# Fitting a nanobody to a Clp protease subunit

The surface this nanobody covers is a patch of loops flanked by helices, where exposed backbone lies among charged and hydrophobic side chains. It belongs to the ATP-dependent Clp protease proteolytic subunit.

Target sequence: MHRKRREHADAASQYHFEGETMKWTSMISPLIKEVELRKNPVIIRVNKFDEKSAKEFQDQVSLAHNTGQKIIPVVIDSYGGQVYSLMSMISAISHAELPVATIIEGKAMSCGAILFSFGEQGLRFMDPDATVMIHDVSSMEYGKVEEIKASADETERLNQKVYTMMARNCGKKDDYFLKLVHKKGHADWFLDASVAKRHGLANQLRVPKFNISVDVSIDFE

Starting nanobody: QWQLVESGGGLVQAGGSLRLSCTASGFTISKYSMGWYRQTAGNEREWVAWIYYETVTSYADSVKGRFTISRDNAKNTVYLQMNSLKPEDTAVYYCAATYKDPRLLSPITYWGQGTPVTVSS

Structure prediction before any mutation:
Amino acid sequence: MHRKRREHADAASQYHFEGETMKWTSMISPLIKEVELRKNPVIIRVNKFDEKSAKEFQDQVSLAHNTGQKIIPVVIDSYGGQVYSLMSMISAISHAELPVATIIEGKAMSCGAILFSFGEQGLRFMDPDATVMIHDVSSMEYGKVEEIKASADETERLNQKVYTMMARNCGKKDDYFLKLVHKKGHADWFLDASVAKRHGLANQLRVPKFNISVDVSIDFE
Amino acid sequence: QWQLVESGGGLVQAGGSLRLSCTASGFTISKYSMGWYRQTAGNEREWVAWIYYETVTSYADSVKGRFTISRDNAKNTVYLQMNSLKPEDTAVYYCAATYKDPRLLSPITYWGQGTPVTVSS
């Protein structure tokens, strides 16, 4: 309808209408800031797993709880990365009060596949043309014999941990994915969308449209 | 003692309807995401429908438009209304609830005992 009229020539503002309201000065700045915050839903995008991306992920999960959104979408397009950075992201999800939806657009490989499995039941979406890849946790070590043994023990511990978590997230017995990786000779296992769904990893073979609406009310107490 | 008890299963003809109930005891369902899986003999459990906290819901493609999940927090019960039933819907239906323990990275899933549903042609 009508734009808005400026109530103060110097107010940068701001902002207005008919419908209802807006109006009008730096005195309404806190309300405008609250409306702007609530209108900016958080959609988290994960392309890599390193210290910076893990911190950003943590911060975005926290911010998502302040926007009025009812779901946290996590869009994954990644070859993977550092397992400990993945663990940081998982920790953020485990403390989230809002349900997390995970969406693959392109690929979710290695850490990306594990993170994908942390979407809520029924909220793991996969583009029909996307690819999941699952493989053993790997490392390359050199040094004294005992240092190599310790690194191998930790690599084995992490491998057991992440695939046990993936199995549980998919409603499977703890060793479900470990057995399947073993049957593949511990090689990279590439899953298209239909295979990922058959194993319970993907729930829906589509990229969802996110329509987020926010209602604002003011209580003077 | 935490329990999930399903009821409402049975025999129904194709095109018919059933309403499954899952009543929780020992915990309050409003703090959990809950839903239904189903299982046929020799196969893994298949996700069917899920309800997340207040009103967010999600359905498997095979049941969209036919099944509706709902929750009654006052009765501590989750429902699955199953309409336009097909022989392919024949399975044991399990209620499940997911609990996030802040000391664990993976959520814990609690399962009911199951209620059989048979859809005859």

Every structure and change in binding described here is predicted rather than measured. Numbering runs sequentially along each chain, not by an antibody scheme. Each trial makes swaps in the current lead, the best design so far, within its binding loops, CDR1 to CDR3. Residues belong to the nanobody unless marked as the target's.

## 1. Position 107

What does tyrosine in place of Pro107 do in CDR3?

Result: Predicted binding is improved, and this becomes the current lead. Proline only grazes target Asn169. Tyrosine lies against target Phe118, Glu120 and Asn169, hydrogen-bonding to the backbone of target Phe118 and, through its own backbone, to target Asn169. Its broad ring and hydrogen-bond donors, which proline lacks, probably explain the gain.

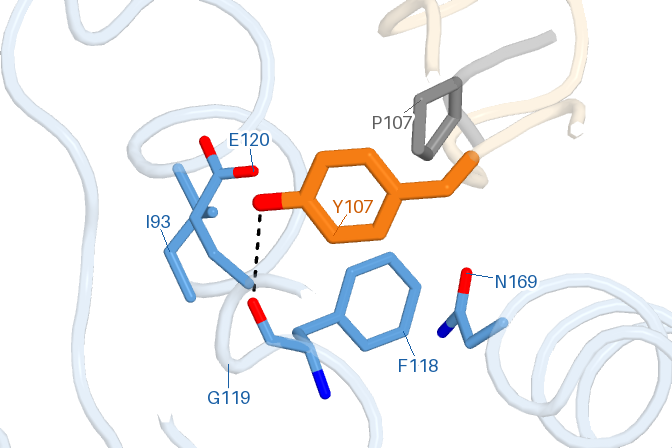
Tyrosine (new, orange) in place of Pro107 (old, gray), with target Phe118, Glu120 and Asn169 in blue. Each close-up shows one of several predicted models, with close polar atoms joined by dashes; the text follows the consensus of the predictions, so the two can differ.

## 2. Positions 50 and 101

How does serine fare in place of both Trp50 in CDR2 and Asp101 in CDR3?

Result: Predicted affinity rises, and both swaps are kept. Ser50 gives up most of tryptophan's contact with target Gln121, while position 101 has no steady partner before or after. Elsewhere, Ser58 regains a hydrogen bond to the backbone of target Gly122. The nanobody may settle better, but neither swap can be credited alone.

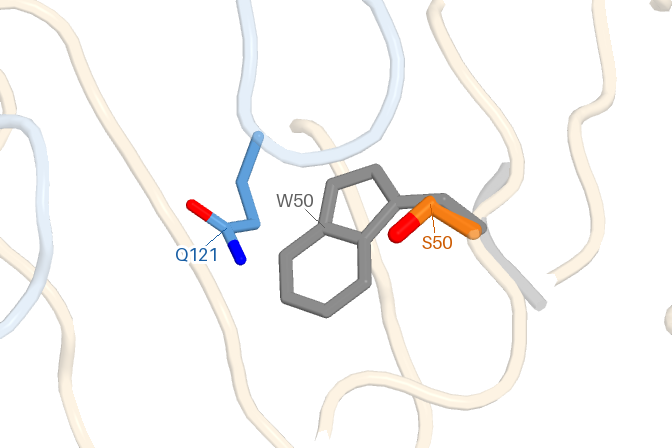
Serine in place of Trp50, with target Gln121.

## 3. Position 107

What happens now with proline in place of Tyr107?

Result: Predicted binding is weaker, so tyrosine stays. Its packing and hydrogen bonds disappear, and Ser33 and Lys100 lose hydrogen bonds too, suggesting that Tyr107 helps seat other residues.

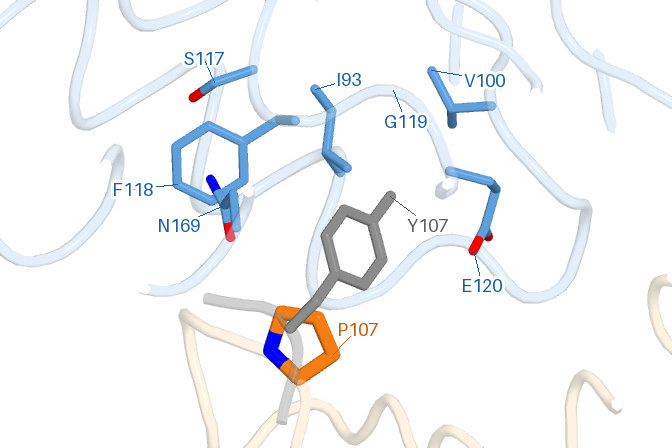
Proline in place of Tyr107, with target Phe118, Gly119, Glu120 and Asn169.

## 4. Positions 59, 101, 106 and 107

What about leucine in place of Tyr59, asparagine in place of Ser101, glycine in place of Ser106 and arginine in place of Tyr107?

Result: The set is expected to hurt and is dropped. Arg107 keeps the bond to target Phe118 and forms a salt bridge with target Glu120, but lacks the ring's packing. Gly106 loses contact with target Arg168, while positions 59 and 101 stay peripheral. Lost packing may outweigh the new charge pair.

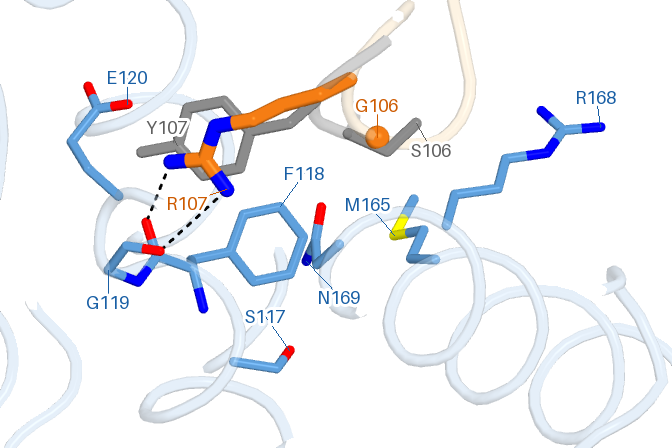
Arginine in place of Tyr107 and glycine in place of Ser106, with target Phe118, Glu120 and Arg168.

## 5. Positions 33, 54, 102 and 104

What comes of arginine in place of Ser33, aspartate in place of Glu54, glutamate in place of Pro102 and threonine in place of Leu104?

Result: Predicted affinity falls, and the current lead stands. In CDR1, Arg33 turns serine's hydrogen bond with target Glu120 into a salt bridge and reaches the backbone of target Glu97. However, Lys100 loses its bond to the backbone of target Leu98. The other swapped positions make little contact, so crowding at 33 is plausible but unproven.

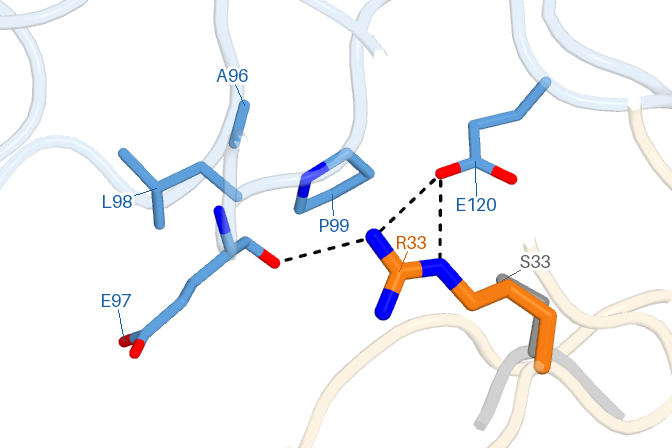
Arginine in place of Ser33, with target Glu97 and Glu120.

## 6. Position 98

What does arginine in place of Thr98 do in CDR3?

Result: Predicted binding is essentially unchanged, and the swap is set aside. Threonine has no steady contact, whereas arginine meets target Gln121 and hydrogen-bonds to the backbone of target Asn169. The nearby positive charge of target Arg124, and Tyr107's lost bond to target Phe118, may cancel those gains.

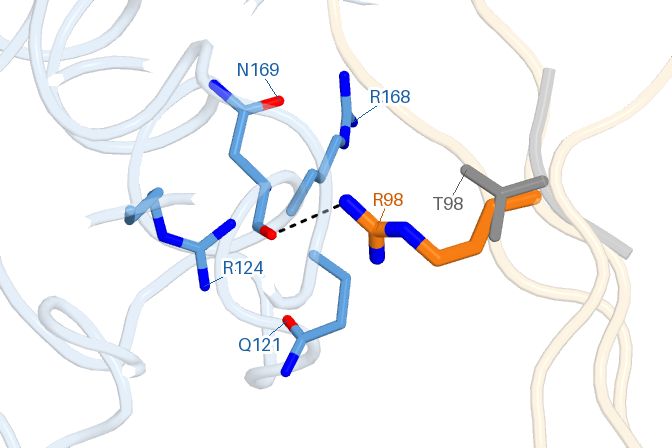
Arginine in place of Thr98, with target Gln121, Arg124 and Asn169.

## 7. Positions 58 and 104

How about leucine in place of Ser58 and glutamine in place of Leu104?

Result: Predicted binding is sharply reduced, and neither is kept. Leucine rests against target Leu123 but cannot make serine's hydrogen bonds to target Gly122 and Gln204. Gln104 gains a bond to target Arg168, while framework residues Glu44 and Lys64 lose polar contacts. Removing the polar group at 58 is a likely contributor.

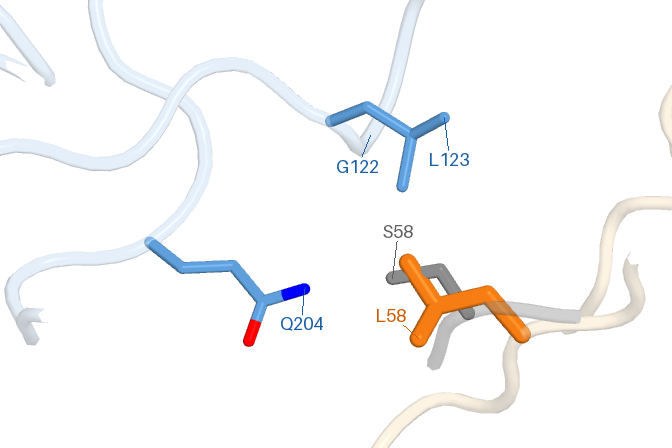
Leucine in place of Ser58, with target Gly122, Leu123 and Gln204.

## 8. Positions 33 and 100

What follows from aspartate in place of Ser33 and arginine in place of Lys100?

Result: Predicted affinity falls steeply, so the pair is dropped. Asp33 puts a negative charge beside target Glu120, where serine made a hydrogen bond. Arg100 keeps most of lysine's bonds to the target backbone and pairs with that same glutamate, making repulsion at 33 the likelier cause.

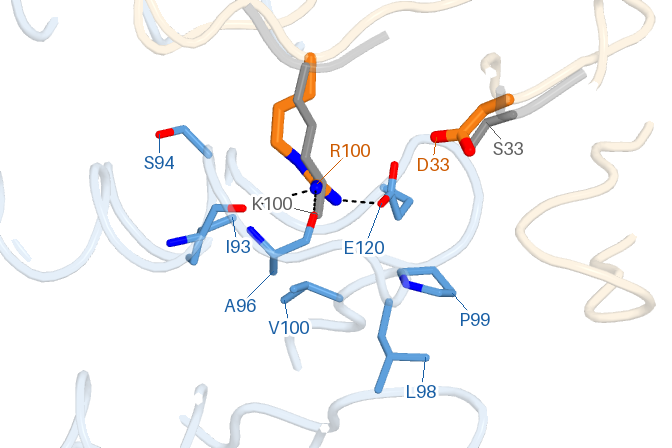
Arginine in place of Lys100 and aspartate in place of Ser33, with target Ile93, Ala96 and Glu120.

## 9. Positions 52 and 101

What do phenylalanine in place of Tyr52 and leucine in place of Ser101 change?

Result: Predicted binding is reduced, and the current lead holds. The ring still contacts target Pro99, Glu120 and Leu123, but the hydrogen bond to the backbone of target Gln121 is gone. Position 101 still has no steady partner, so the missing hydroxyl probably matters.

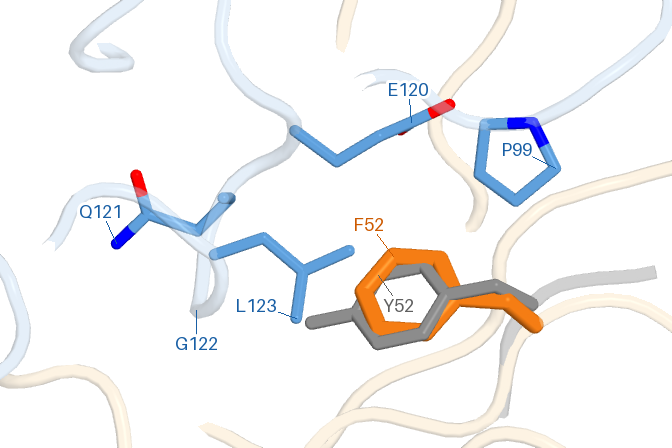
Phenylalanine in place of Tyr52, with target Pro99, Glu120, Gln121 and Leu123.

## 10. Positions 59 and 107

How do phenylalanine in place of Tyr59 and asparagine in place of Tyr107 fare?

Result: They are expected to hurt badly and are discarded. Neither new residue holds a steady contact, and the nanobody docks differently. Since Tyr59 only skimmed target Gln204, losing Tyr107 as an anchor is the more plausible reason.

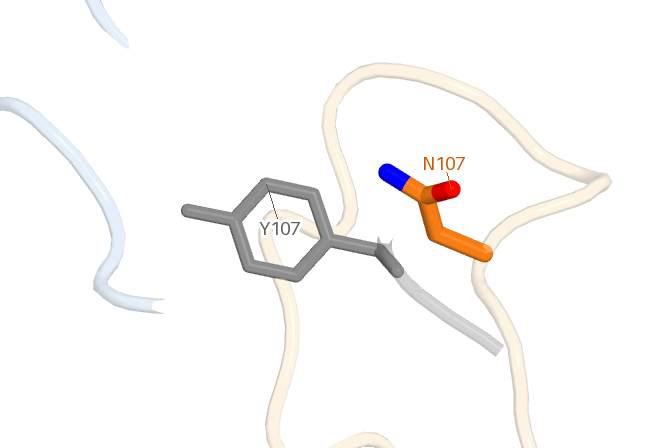
Asparagine in place of Tyr107, with the old nanobody laid onto the new pose and no target residue near enough to draw.

## 11. Positions 52, 55, 100 and 105

What about leucine in place of Tyr52, asparagine in place of Thr55, arginine in place of Lys100 and glycine in place of Leu105?

Result: Predicted binding is much weaker, and none is kept. Positions 52 and 100 lose their hydrogen bonds to the target backbone, though Arg100 pairs with target Glu120. Gly105 retains only faint contact with target Met165, Asn55 has no steady partner, and Ser58 loses its bonds. The damage looks spread across CDR2 and CDR3.

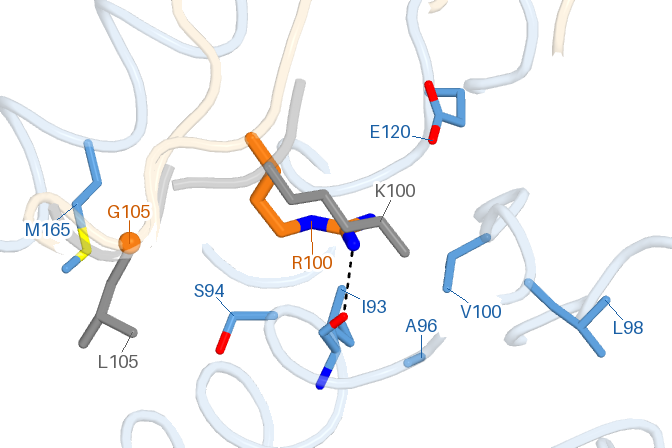
Arginine in place of Lys100 and glycine in place of Leu105, with target Ile93, Glu120 and Met165.

## 12. Position 58

What does asparagine in place of Ser58 do?

Result: Predicted affinity stays about level, and serine remains. Asparagine keeps the bond to the backbone of target Gly122 and touches target Leu123, but loses the bond to target Gln204. Nearby, Asp61 pairs with target Arg206. Compared with leucine in trial 7, this suggests that the backbone bond is the one to preserve.

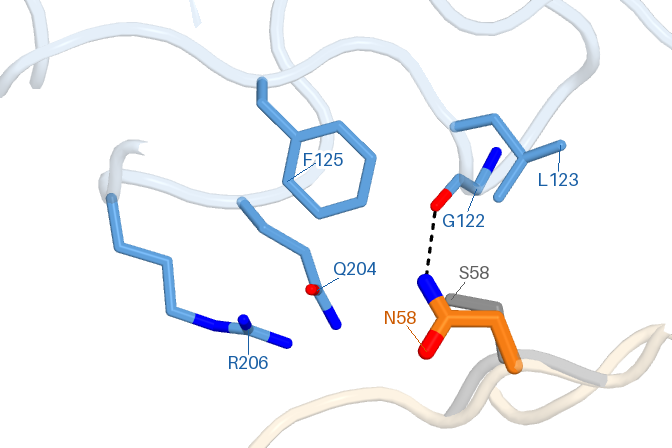
Asparagine in place of Ser58, with target Gly122, Leu123, Gln204 and Arg206.

## 13. Positions 56 and 105

What happens with glutamate in place of Val56 and threonine in place of Leu105?

Result: The pair lowers predicted affinity and is dropped. Position 56 still meets target Lys70, and Thr105 keeps contact with target Met165 while adding target Ile90. The contacts do not explain the loss, though a polar threonine may suit those hydrophobic neighbors poorly.

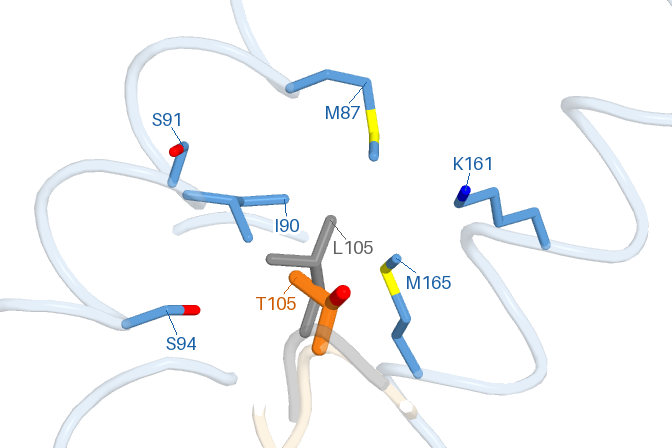
Threonine in place of Leu105, with target Ile90 and Met165.

## 14. Positions 33 and 106

How about lysine in place of Ser33 and tryptophan in place of Ser106?

Result: Predicted binding is greatly reduced, leaving the current lead in place. Lys33 forms a salt bridge with target Glu120, and Trp106 meets target Arg168 as serine did. But Lys100 loses its bond to target Leu98, and Tyr107 its packing against target Phe118. The added bulk may displace these anchors.

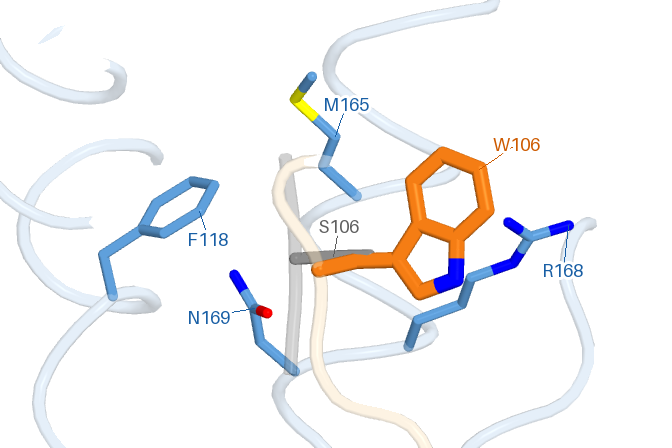
Tryptophan in place of Ser106, with target Phe118, Met165, Arg168 and Asn169.

## 15. Positions 54, 55, 98 and 104

What comes of glutamine in place of Glu54, aspartate in place of Thr55, arginine in place of Thr98 and threonine in place of Leu104?

Result: Predicted binding is stronger, and all four enter the current lead. Gln54 makes firmer contact with target Lys70, Asp55 has no steady partner, and Thr104 stays peripheral. Arg98 repeats its contacts from trial 6, while Tyr107 shifts its hydrogen bond from target Phe118 to target Glu120. Arg98 alone was neutral, so the gain seems to need at least one of its companions.

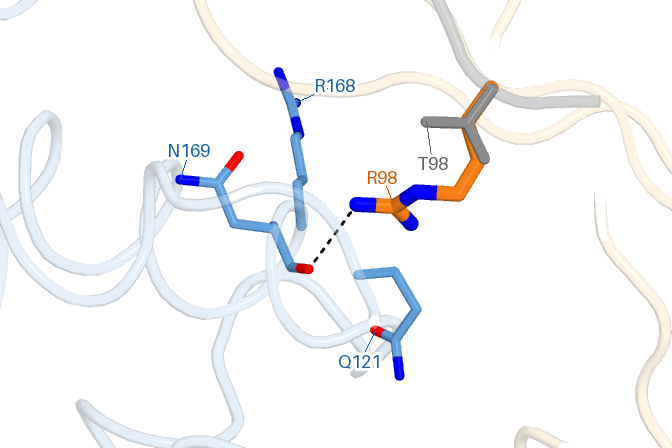
Arginine in place of Thr98, with target Gln121, Arg168 and Asn169.

## 16. Positions 53, 56, 100 and 104

What follows from glycine in place of Tyr53, isoleucine in place of Val56, arginine in place of Lys100 and leucine in place of Thr104?

Result: Predicted binding is about the same, and the swaps are not kept. Gly53 loses contact with target Glu97 and Leu98, while positions 56 and 104 keep their partners. Arg100 may compensate by bonding to the backbone of target Ala96 and Leu98 and pairing with target Glu120.

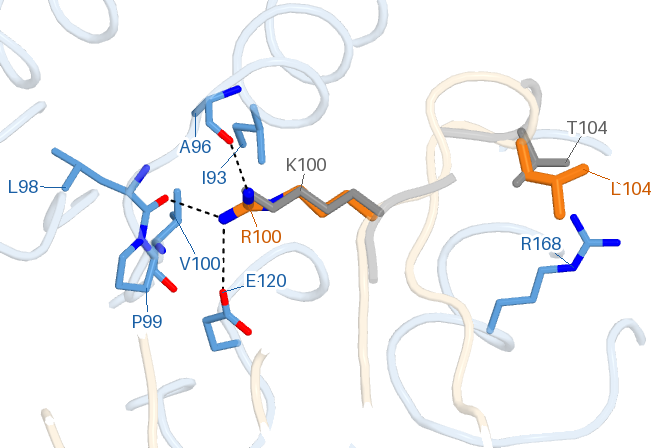
Arginine in place of Lys100 and leucine in place of Thr104, with target Ala96, Leu98, Glu120 and Arg168.

## What this target wants

The best design comes from trial 15, with far stronger predicted binding than the start. It carries Ser50, Gln54, Asp55, Arg98, Ser101, Thr104 and Tyr107.

Final nanobody: QWQLVESGGGLVQAGGSLRLSCTASGFTISKYSMGWYRQTAGNEREWVASIYYQDVTSYADSVKGRFTISRDNAKNTVYLQMNSLKPEDTAVYYCAARYKSPRTLSYITYWGQGTPVTVSS

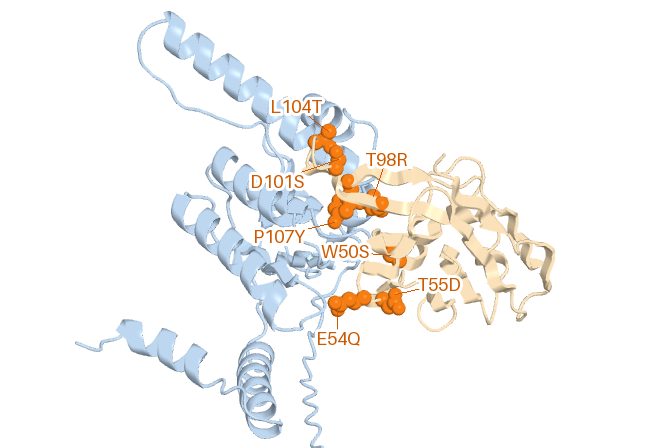
The final complex, with the target pale blue, the nanobody pale orange and side chains that differ from the start as orange spheres.

The predictions favor side chains that fit snugly and hydrogen-bond to the target's exposed backbone. The clearest case is tyrosine at 107, against target Glu120 and Asn169. Evidence mostly from combined swaps supports tyrosine at 52 for the backbone of target Gln121, and a small polar residue at 58 for target Gly122. Position 100 appears to suit a long, positive side chain reaching the backbone around target Ala96, with leucine at 105 beside target Ile90 and a small, neutral serine at 33 beside target Glu120.

The predictions argue against removing the ring at 107 and, less directly, against charged residues at 33, side chains that cannot hydrogen-bond at 52 or 58, and small or polar replacements at 105. An added salt bridge to target Glu120 is not enough, since no trial that introduces one improves predicted binding.